Mutations in an antibody Fv modelled against a gammaproteobacterial thioesterase

The starting design was an antibody Fv that sat across strands and adjoining loops of a thioesterase from Gammaproteobacteria. All structures and effects on binding described here are computed estimates, plausible but never measured. Residues are numbered sequentially along each chain.

Target sequence: MPRVKINMPEEFLFTMEHPVRFSDLDYAKHLNSVAMVHILHEARLQFLASLGLTEANIFGLGMVVTDMAVDYRSQSFAKDVLVIEVGVSRFNKYGCDICFQITNSALDRVVCNAKQGVVFFDFDKHKIAAVPLAFKSLVGESDE

Starting design: VH: EVTLKESGPALVKPTQTLTLTCTFSGFSLETPGVGVGWIRQPPGKALEWLANIWYDDKEVYNPSLKNRLTISKDTSKNQVVLTMTNMDPVDTATYYCARSRHGAFDVWGQGTMVTVSS VL: DIQMTQSPSSLSASVGDRVTITCLASEDIEFSLAWYQQKPGKAPKLLIYAADNLQSGVPSRFSGSGSGTDYTLTISSLQPEDFATYYCQQSYDGVVTFGGGTKVEIK

In silico complex, binder last:
């Protein structure tokens, strides 16, 4: 079967650490694939917070995840520390991709590549809205 | 712009200790997941990794050389230092420092040639 | 220690050819493999990391593939500037090992 291919952005805008916890493991004592999705969600929220934003308020709009892809590369175990890097790419009129690269800090080993496709939602008008120019400026021009 | 530059002596006598300094700019060695490594290449031969030092102070050495190597960093000066003891003519090589991320060396210095001879 | 067997050690090819270079690891390295290009007198340049992730600024004619112990670098249509020596590198257990290199020469 074809492997999911996820292109990473040129630069990442946010970095955090996540110690693998007992609650993150499956019955085989490896990092649970569902737990990874929880970790990605938290990383996206912390990324937004680092910009002074929330999912509910991106310059007056909400951010909604429309799709997700996760490419699992290597296993992780309790007490490993994951380094999670977050970036943004593939802007279109209504959205973009939030991209994630997760590395095991002890081994400098890529654990996972992931992306979440997002759109911007106007709660007052109950419809998808154009990506705020302020958001694009904040993330698309922050790094070279 | 990310850059790294190696500095140190071009000529070392056998049994002496080699000290090389990597001065870098455009990134912080305090950023999670970032490291700096040293790699050497004898003339006409393959690349050989020597050591890495990581943002969290972890040091990793080539097992065949670990008794001869010490790596250290001064993050306030953006420097990494490699010390290699008991130099021998077989250690003649170009020595590179490079930024390490994602299991790879994504930016390299230009290298410095070190010749070991009597 | 994980050993990397890179093959071939050299090859001759013409502009426009499809070129493949292989690396065999002595044990499963779980995609912890990078590919480098080196021209005479220059430092190596990263092409591919994590087996198949293209480094920023590298032409799309370069691609990586493989899993487990077997990894491949492919140049889909060789260009004049691609004549160089290529190295693979593993970092699975934090210890780094390079392959012996593959010299790509003009036919």
């Amino acid at each position: 079967m074809p492997r999911v291919k996820i292109n990473m952005p040129e630069e990442f805008l946010f970095t955090m650490e996540h110690p693998v916890r007992f609650s993150d493991l499956d019955y085989a004592k490896h990092l649970n694939s569902v737990a990874m999705v929880h970790i990605l969600h938290e990383a996206r929220l912390q990324f937004l917070a680092s910009l002074g934003l929330t999912e509910a308020n991106i310059f007056g709009l909400g951010m909604v995840v429309t799709d997700m892809a996760v490419d699992y590369r290597s296993q992780s175990f309790a007490k490993d520390v994951l380094v999670i890097e977050v970036g943004v790419s593939r802007f279109n009129k209504y959205g973009c991709d939030i991209c994630f690269q997760i590395t095991n800090s002890a081994l400098d080993r890529v654990v996972c590549n992931a992306k979440q496709g997002v759109v911007f939602f106007d709660f007052d008008k109950h419809k998808i809205a154009a990506v705020p120019l302020a958001f694009k400026s904040l993330v698309g021009e922050s790094d070279e | 712009e990310v850059t790294l530059k190696e500095s140190g002596p071009a000529l070392v006598k056998p049994t002496q200790t080699l000290t090389l300094t990597c001065t870098f700019s455009g990134f912080s060695l305090e950023t999670p997941g970032v490291g700096v490594g040293w790699i050497r290449q004898p003339p006409g031969k393959a690349l050989e990794w020597l050591a890495n030092i990581w943002y969290d102070d972890k040091e990793v050495y080539n097992p065949s050389l670990k008794n001869r190597l010490t790596i250290s960093k001064d993050t306030s000066k953006n420097q990494v230092v490699l010390t290699m003891t008991n130099m021998d003519p077989v250690d003649t090589a170009t020595y590179y420092c490079a930024r390490s991320r994602h299991g790879a060396f994504d930016v390299w210095g230009q290298g410095t040639m070190v010749t070991v001879s009597s | 220690d994980i050993q990397m067997t890179q093959s071939p050690s050299s090859l001759s090819a013409s502009v426009g050819d499809r070129v493949t270079i292989t690396c065999l690891a002595s044990e499963d390295i779980e995609f912890s493999l990078a590919w480098y290009q080196q021209k005479p007198g220059k430092a190596p340049k990263l092409l591919i990391y994590a087996a198949d992730n293209l480094q920023s600024g590298v032409p799309s004619r370069f691609s990586g593939s493989g899993s487990g112990t077997d990894y491949t670098l492919t140049i889909s249509s060789l260009q004049p500037e691609d004549f160089a020596t290529y190295y693979c590198q593993q970092s699975y257990d934090g210890v780094v090992t390079f392959g012996g290199g593959t010299k790509v020469e003009i036919k």

Heavy-chain P32 rested on target T15, E17 and V83, and heavy-chain Y55 hydrogen-bonded to target E17. Heavy-chain W54 and the backbone of heavy-chain H102 and G103 gathered around target D108. The light chain covered target R73, S74, R109 and V110, with a salt bridge from light-chain D52 to target R73. Each trial was made on, and compared with, the best design so far, called the template.

Trial 1 introduced light-chain V96I in CDR-L3, where valine had no lasting contact with the target. The variant ranked about level, and the template was kept. Isoleucine also made no stable contact, so its extra methyl group probably had little to act on.

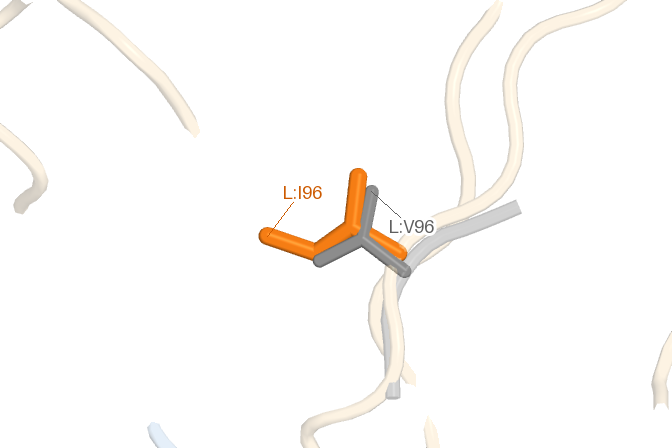
Light-chain V96I, with the old side chain gray and the new one orange; target residues, blue in other close-ups, are too distant to appear. Dashes in these pictures mark polar contacts in a single prediction; the description keeps to bonds found in a majority of the models.

Trial 2 made light-chain N53F in CDR-L2, where asparagine only grazed target K5, M8, R73, Q101 and N113. This design was predicted to bind better and became the template. Phenylalanine lay against target M8 and N113, suggesting that a nonpolar ring suited the loosely filled space beside the methionine. Elsewhere, hydrogen bonds formed from heavy-chain K58 to the target A106 backbone and from light-chain Y49 to target Q101.

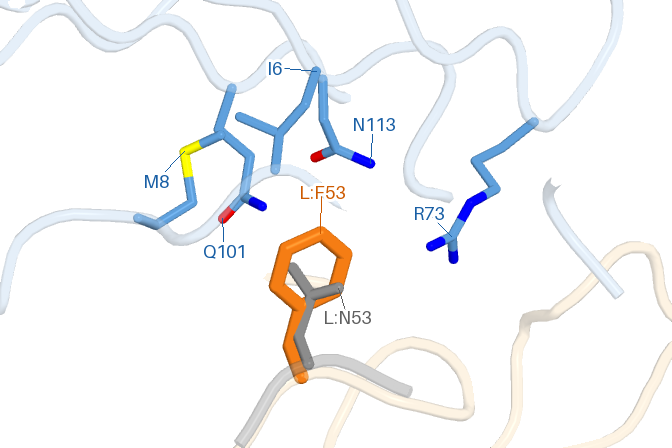
Light-chain N53F with target I6, M8, R73, Q101 and N113.

In trial 3, heavy-chain S100A removed a hydroxyl from a CDR-H3 residue in marginal contact with target D108. The ranking hardly moved, and serine was retained. Alanine had no persistent target contact, but there was apparently little to lose in this template.

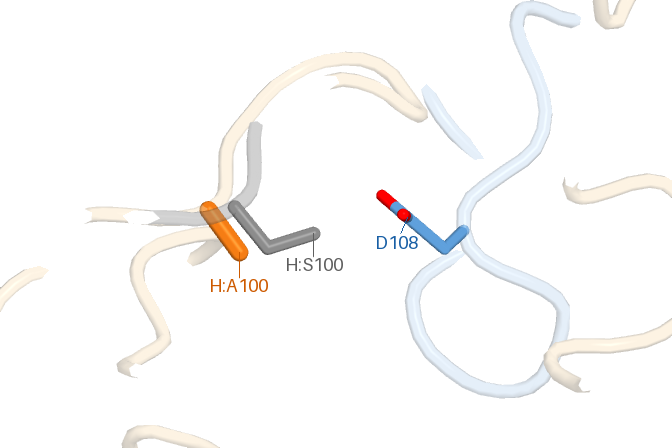
Heavy-chain S100A beside target D108.

Trial 4 tested heavy-chain W54Y in CDR-H2, where tryptophan leaned on target D108. The variant was expected to be a much stronger binder and was carried forward. Tyrosine kept that contact and added a hydrogen bond to the aspartate. Heavy-chain S100 now also hydrogen-bonded to target D108, and heavy-chain H102 met target V110. The smaller ring may have let the loops settle more closely around the aspartate.

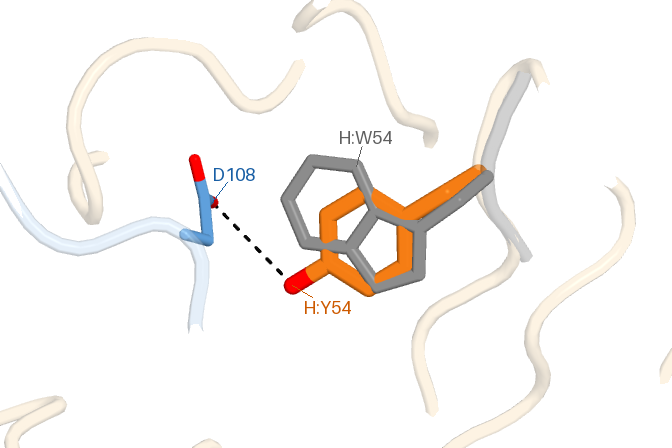
Heavy-chain W54Y beside target D108.

Trial 5 combined light-chain E30S+F31Y+F53N. In the template, light-chain E30 formed a hydrogen bond with target S74 and a salt bridge with target R109, light-chain F31 touched target R73, and light-chain F53 covered target M8 and N113. The combination ranked lower and was dropped. Serine lost the glutamate's interactions, tyrosine stayed on target R73, and asparagine exchanged the ring's packing for a hydrogen bond to target N113. Losing either the charge or the ring could have contributed.

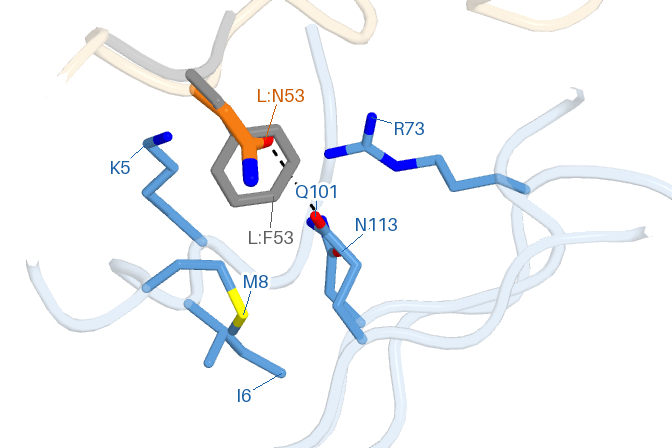
Light-chain F53N with target K5, I6, M8, R73, Q101 and N113.

With light-chain F53Y, trial 6 added a hydroxyl to the ring lying on target M8 and N113. Binding was predicted to be worse, so phenylalanine stayed. Tyrosine hydrogen-bonded to target D71 and N113 and leaned on target R73 and N113, but no longer on M8. The polar contacts probably did not repay the lost methionine contact and the cost of taking a hydroxyl out of water.

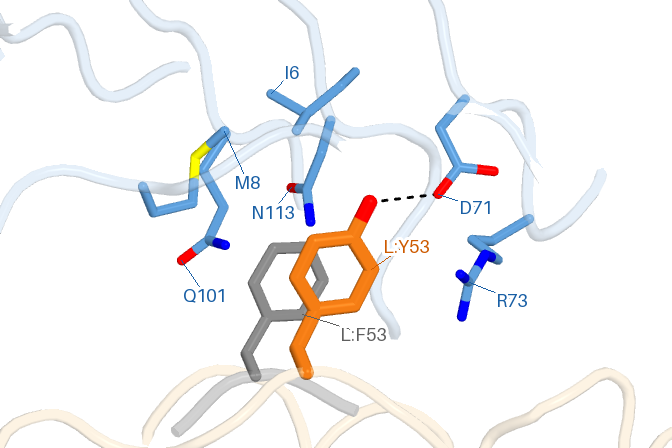
Light-chain F53Y with target I6, M8, D71, R73, Q101 and N113.

Trial 7 joined heavy-chain Y54W with light-chain S32T+F53N. The tyrosine had hydrogen-bonded to target D108, the serine had brushed target R109, and the phenylalanine had covered target M8 and N113. This variant ranked far lower and was set aside. Threonine gained contact with target R109, but tryptophan lacked the bond to target D108, and asparagine bonded to target N113 without packing against M8. Undoing both earlier gains was the likely cause, although the threonine's effect was not isolated.

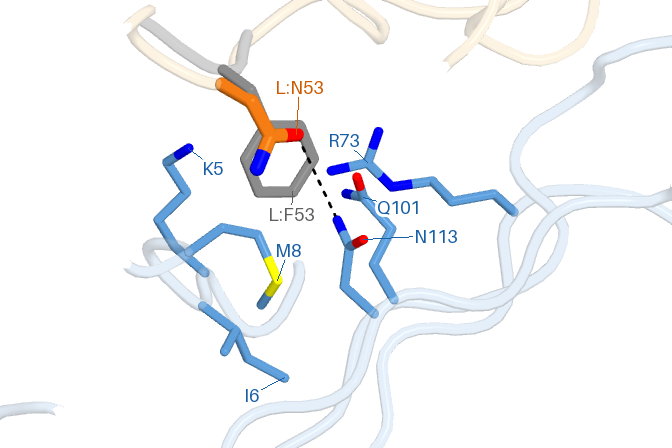
Light-chain F53N among target K5, I6, M8, R73, Q101 and N113.

Trial 8 made light-chain F53N alone, taking the ring away from target M8 and N113. The result was expected to be a weaker binder, and the template stood. Asparagine only skimmed the surrounding target residues, supporting the inference that nonpolar packing here mattered in its own right.

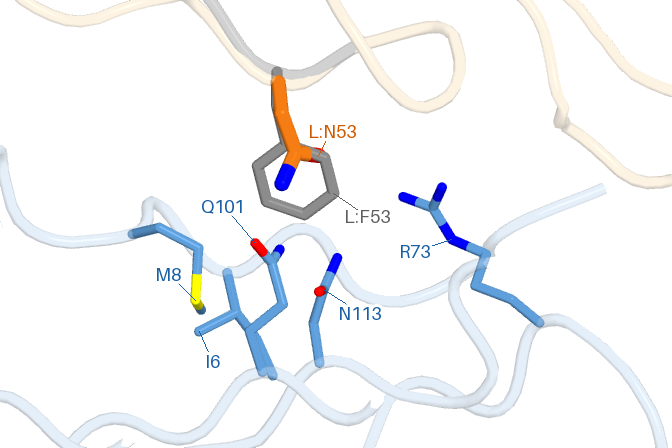
Light-chain F53N near target I6, M8, R73, Q101 and N113.

Trial 9 brought together heavy-chain E30S+K58R and light-chain S32A. The glutamate had no stable target contact, the lysine touched target A106 and bonded to its backbone, and the serine lay at the edge of target R109. The design ranked higher and became the template with all three mutations. Arginine hydrogen-bonded to the backbone of both target S105 and A106, while contacts at the other two positions were unchanged. Its broad guanidinium group can span neighbouring carbonyls, which offers an explanation, but no single mutation could be credited.

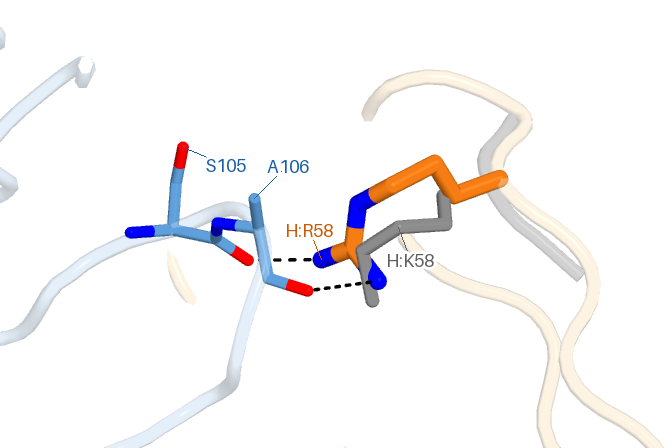
Heavy-chain K58R with target S105 and A106.

In trial 10, heavy-chain G33Q accompanied light-chain Y49R+Y92L. The glycine had lightly touched target V83 and D108, light-chain Y49 in the framework had hydrogen-bonded to target Q101, and light-chain Y92 had held target R109 through packing and a backbone hydrogen bond. The variant was predicted to bind far worse and was discarded. It could not be placed reliably on the target, so its contacts offered no explanation. Removing two interface rings or crowding the glycine site may have been responsible.

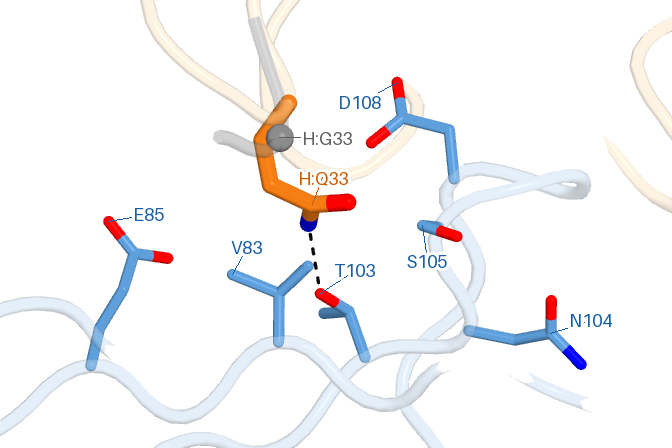
Heavy-chain G33Q with target V83, E85, T103, N104, S105 and D108.

Trial 11 tested light-chain F31Y+D52Y+G94M. The phenylalanine had rested on target P2 and R73, the aspartate had paired with target R73, and the glycine had just reached target L107. This set ranked far lower, leaving the template in place. No dependable binding orientation emerged. Loss of the salt bridge and added bulk were both plausible causes, but they could not be separated.

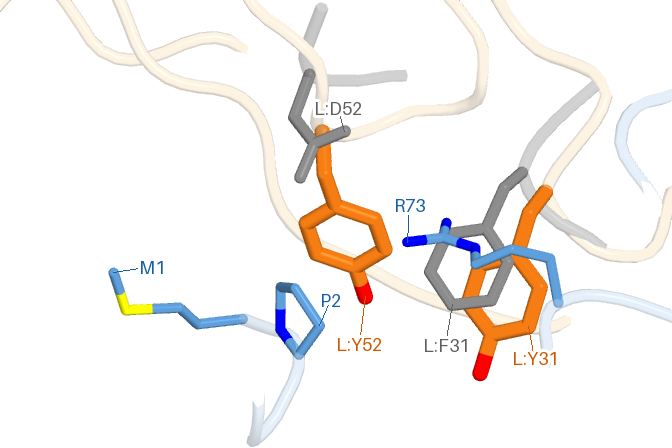
Light-chain F31Y+D52Y with target M1, P2 and R73.

Trial 12 introduced heavy-chain Y54K, where tyrosine now lay against target D108 without its earlier hydrogen bond. Predicted binding was essentially unchanged, and tyrosine was kept. Lysine bonded to the backbone of target S105 and A106, while heavy-chain R58 lost its bond to target S105 and heavy-chain S100 lost its bond to target D108. These changes may have cancelled out. The tolerance of lysine suggested that the gain in trial 4 owed more to removing tryptophan's bulk than to the tyrosine hydroxyl.

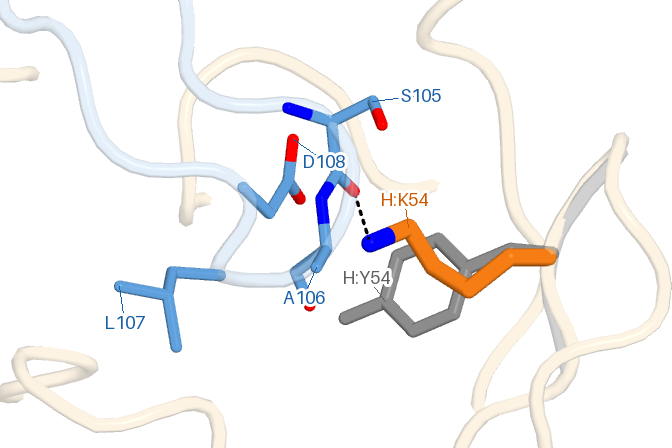
Heavy-chain Y54K with target S105, A106, L107 and D108.

In trial 13, heavy-chain Y55D replaced a tyrosine that hydrogen-bonded to target E17 and lay across target E17 and S105. The variant was expected to be a far weaker binder and was not adopted. Its position on the target was uncertain, so new contacts could not be read. Aspartate probably both removed the ring's packing and brought a repelling negative charge toward target E17.

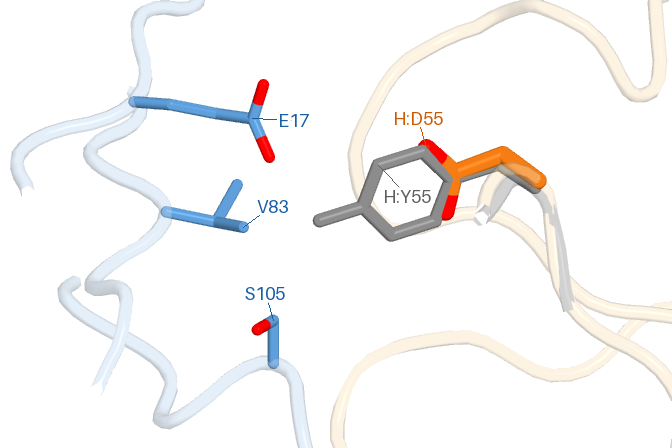
Heavy-chain Y55D, overlaid on the template's pose, with target E17, V83 and S105.

Trial 14 made heavy-chain R101K in CDR-H3, where arginine formed a salt bridge with target E85. The two designs ranked about the same, and arginine remained. Lysine preserved the bridge, suggesting that either positively charged side chain could serve.

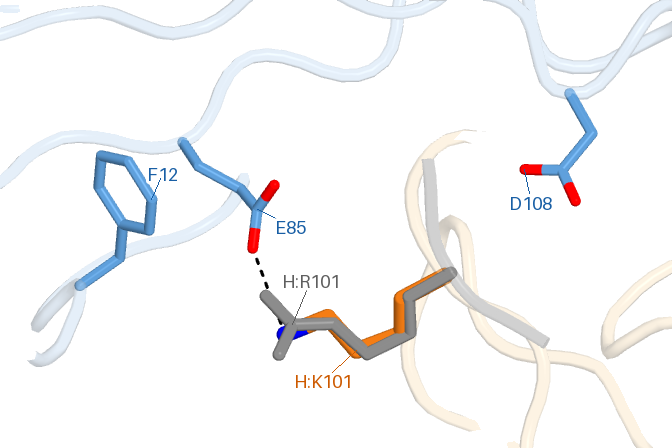
Heavy-chain R101K with target F12, E85 and D108.

Trial 15 tested heavy-chain G33R in CDR-H1, where glycine made only faint contact with target V83 and D108. It was predicted to bind worse and was not kept. Arginine lay against target V83 and formed a salt bridge with target E85, while heavy-chain Y55 exchanged packing against target S105 for a hydrogen bond. These contacts did not readily explain the decline; the loop may have needed glycine's small size or backbone freedom.

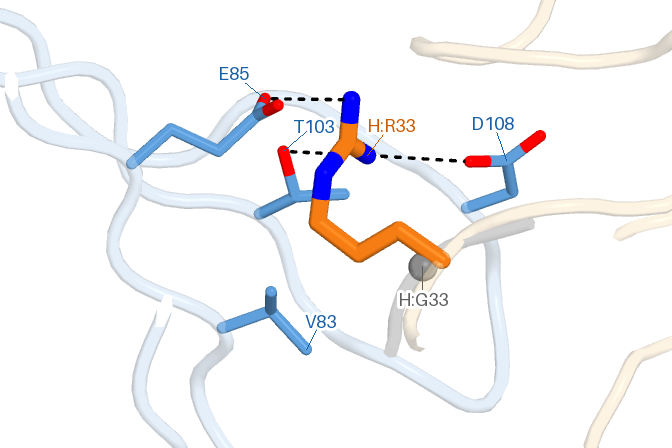
Heavy-chain G33R with target V83, E85, T103 and D108.

The best design overall came from trial 9 and carried heavy-chain E30S+W54Y+K58R and light-chain S32A+N53F. It ranked far higher than the starting design, and its interface was predicted with confidence.

Final design: VH: EVTLKESGPALVKPTQTLTLTCTFSGFSLSTPGVGVGWIRQPPGKALEWLANIYYDDREVYNPSLKNRLTISKDTSKNQVVLTMTNMDPVDTATYYCARSRHGAFDVWGQGTMVTVSS VL: DIQMTQSPSSLSASVGDRVTITCLASEDIEFALAWYQQKPGKAPKLLIYAADFLQSGVPSRFSGSGSGTDYTLTISSLQPEDFATYYCQQSYDGVVTFGGGTKVEIK

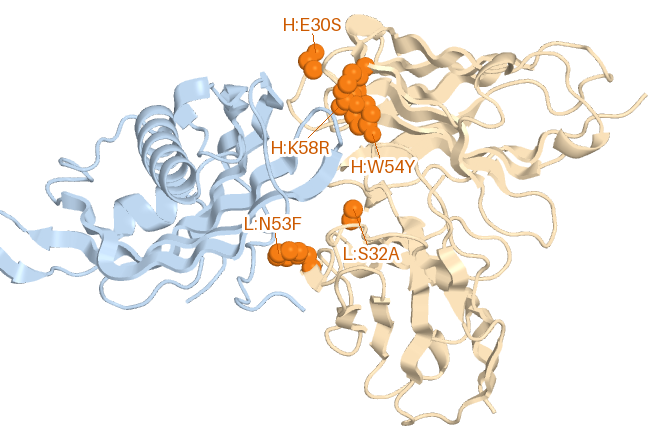
The final complex, with the target pale blue, the binder pale orange and side chains that differ from the start as orange spheres.

The predictions favored a binder that held the target's S105 to D108 segment closely, using the backbone of heavy-chain H102 and G103 and the side chain of heavy-chain S100. Heavy-chain position 54 did best with tyrosine or lysine rather than tryptophan, and heavy-chain R58, accepted as part of a combination, bonded to the target backbone. They also favored heavy-chain Y55 against target E17 and a nonpolar phenylalanine at light-chain position 53 against target M8, and accepted either arginine or lysine at heavy-chain position 101 opposite target E85. Light-chain E30 and D52 paired with target R109 and R73, while light-chain F31, Y49 and Y92 supplied aromatic packing, although these positions were changed only in combinations. The predictions argued against aspartate at heavy-chain position 55, long side chains in place of heavy-chain G33, and polar replacements for light-chain F53, even where a substitution added a hydrogen bond or salt bridge.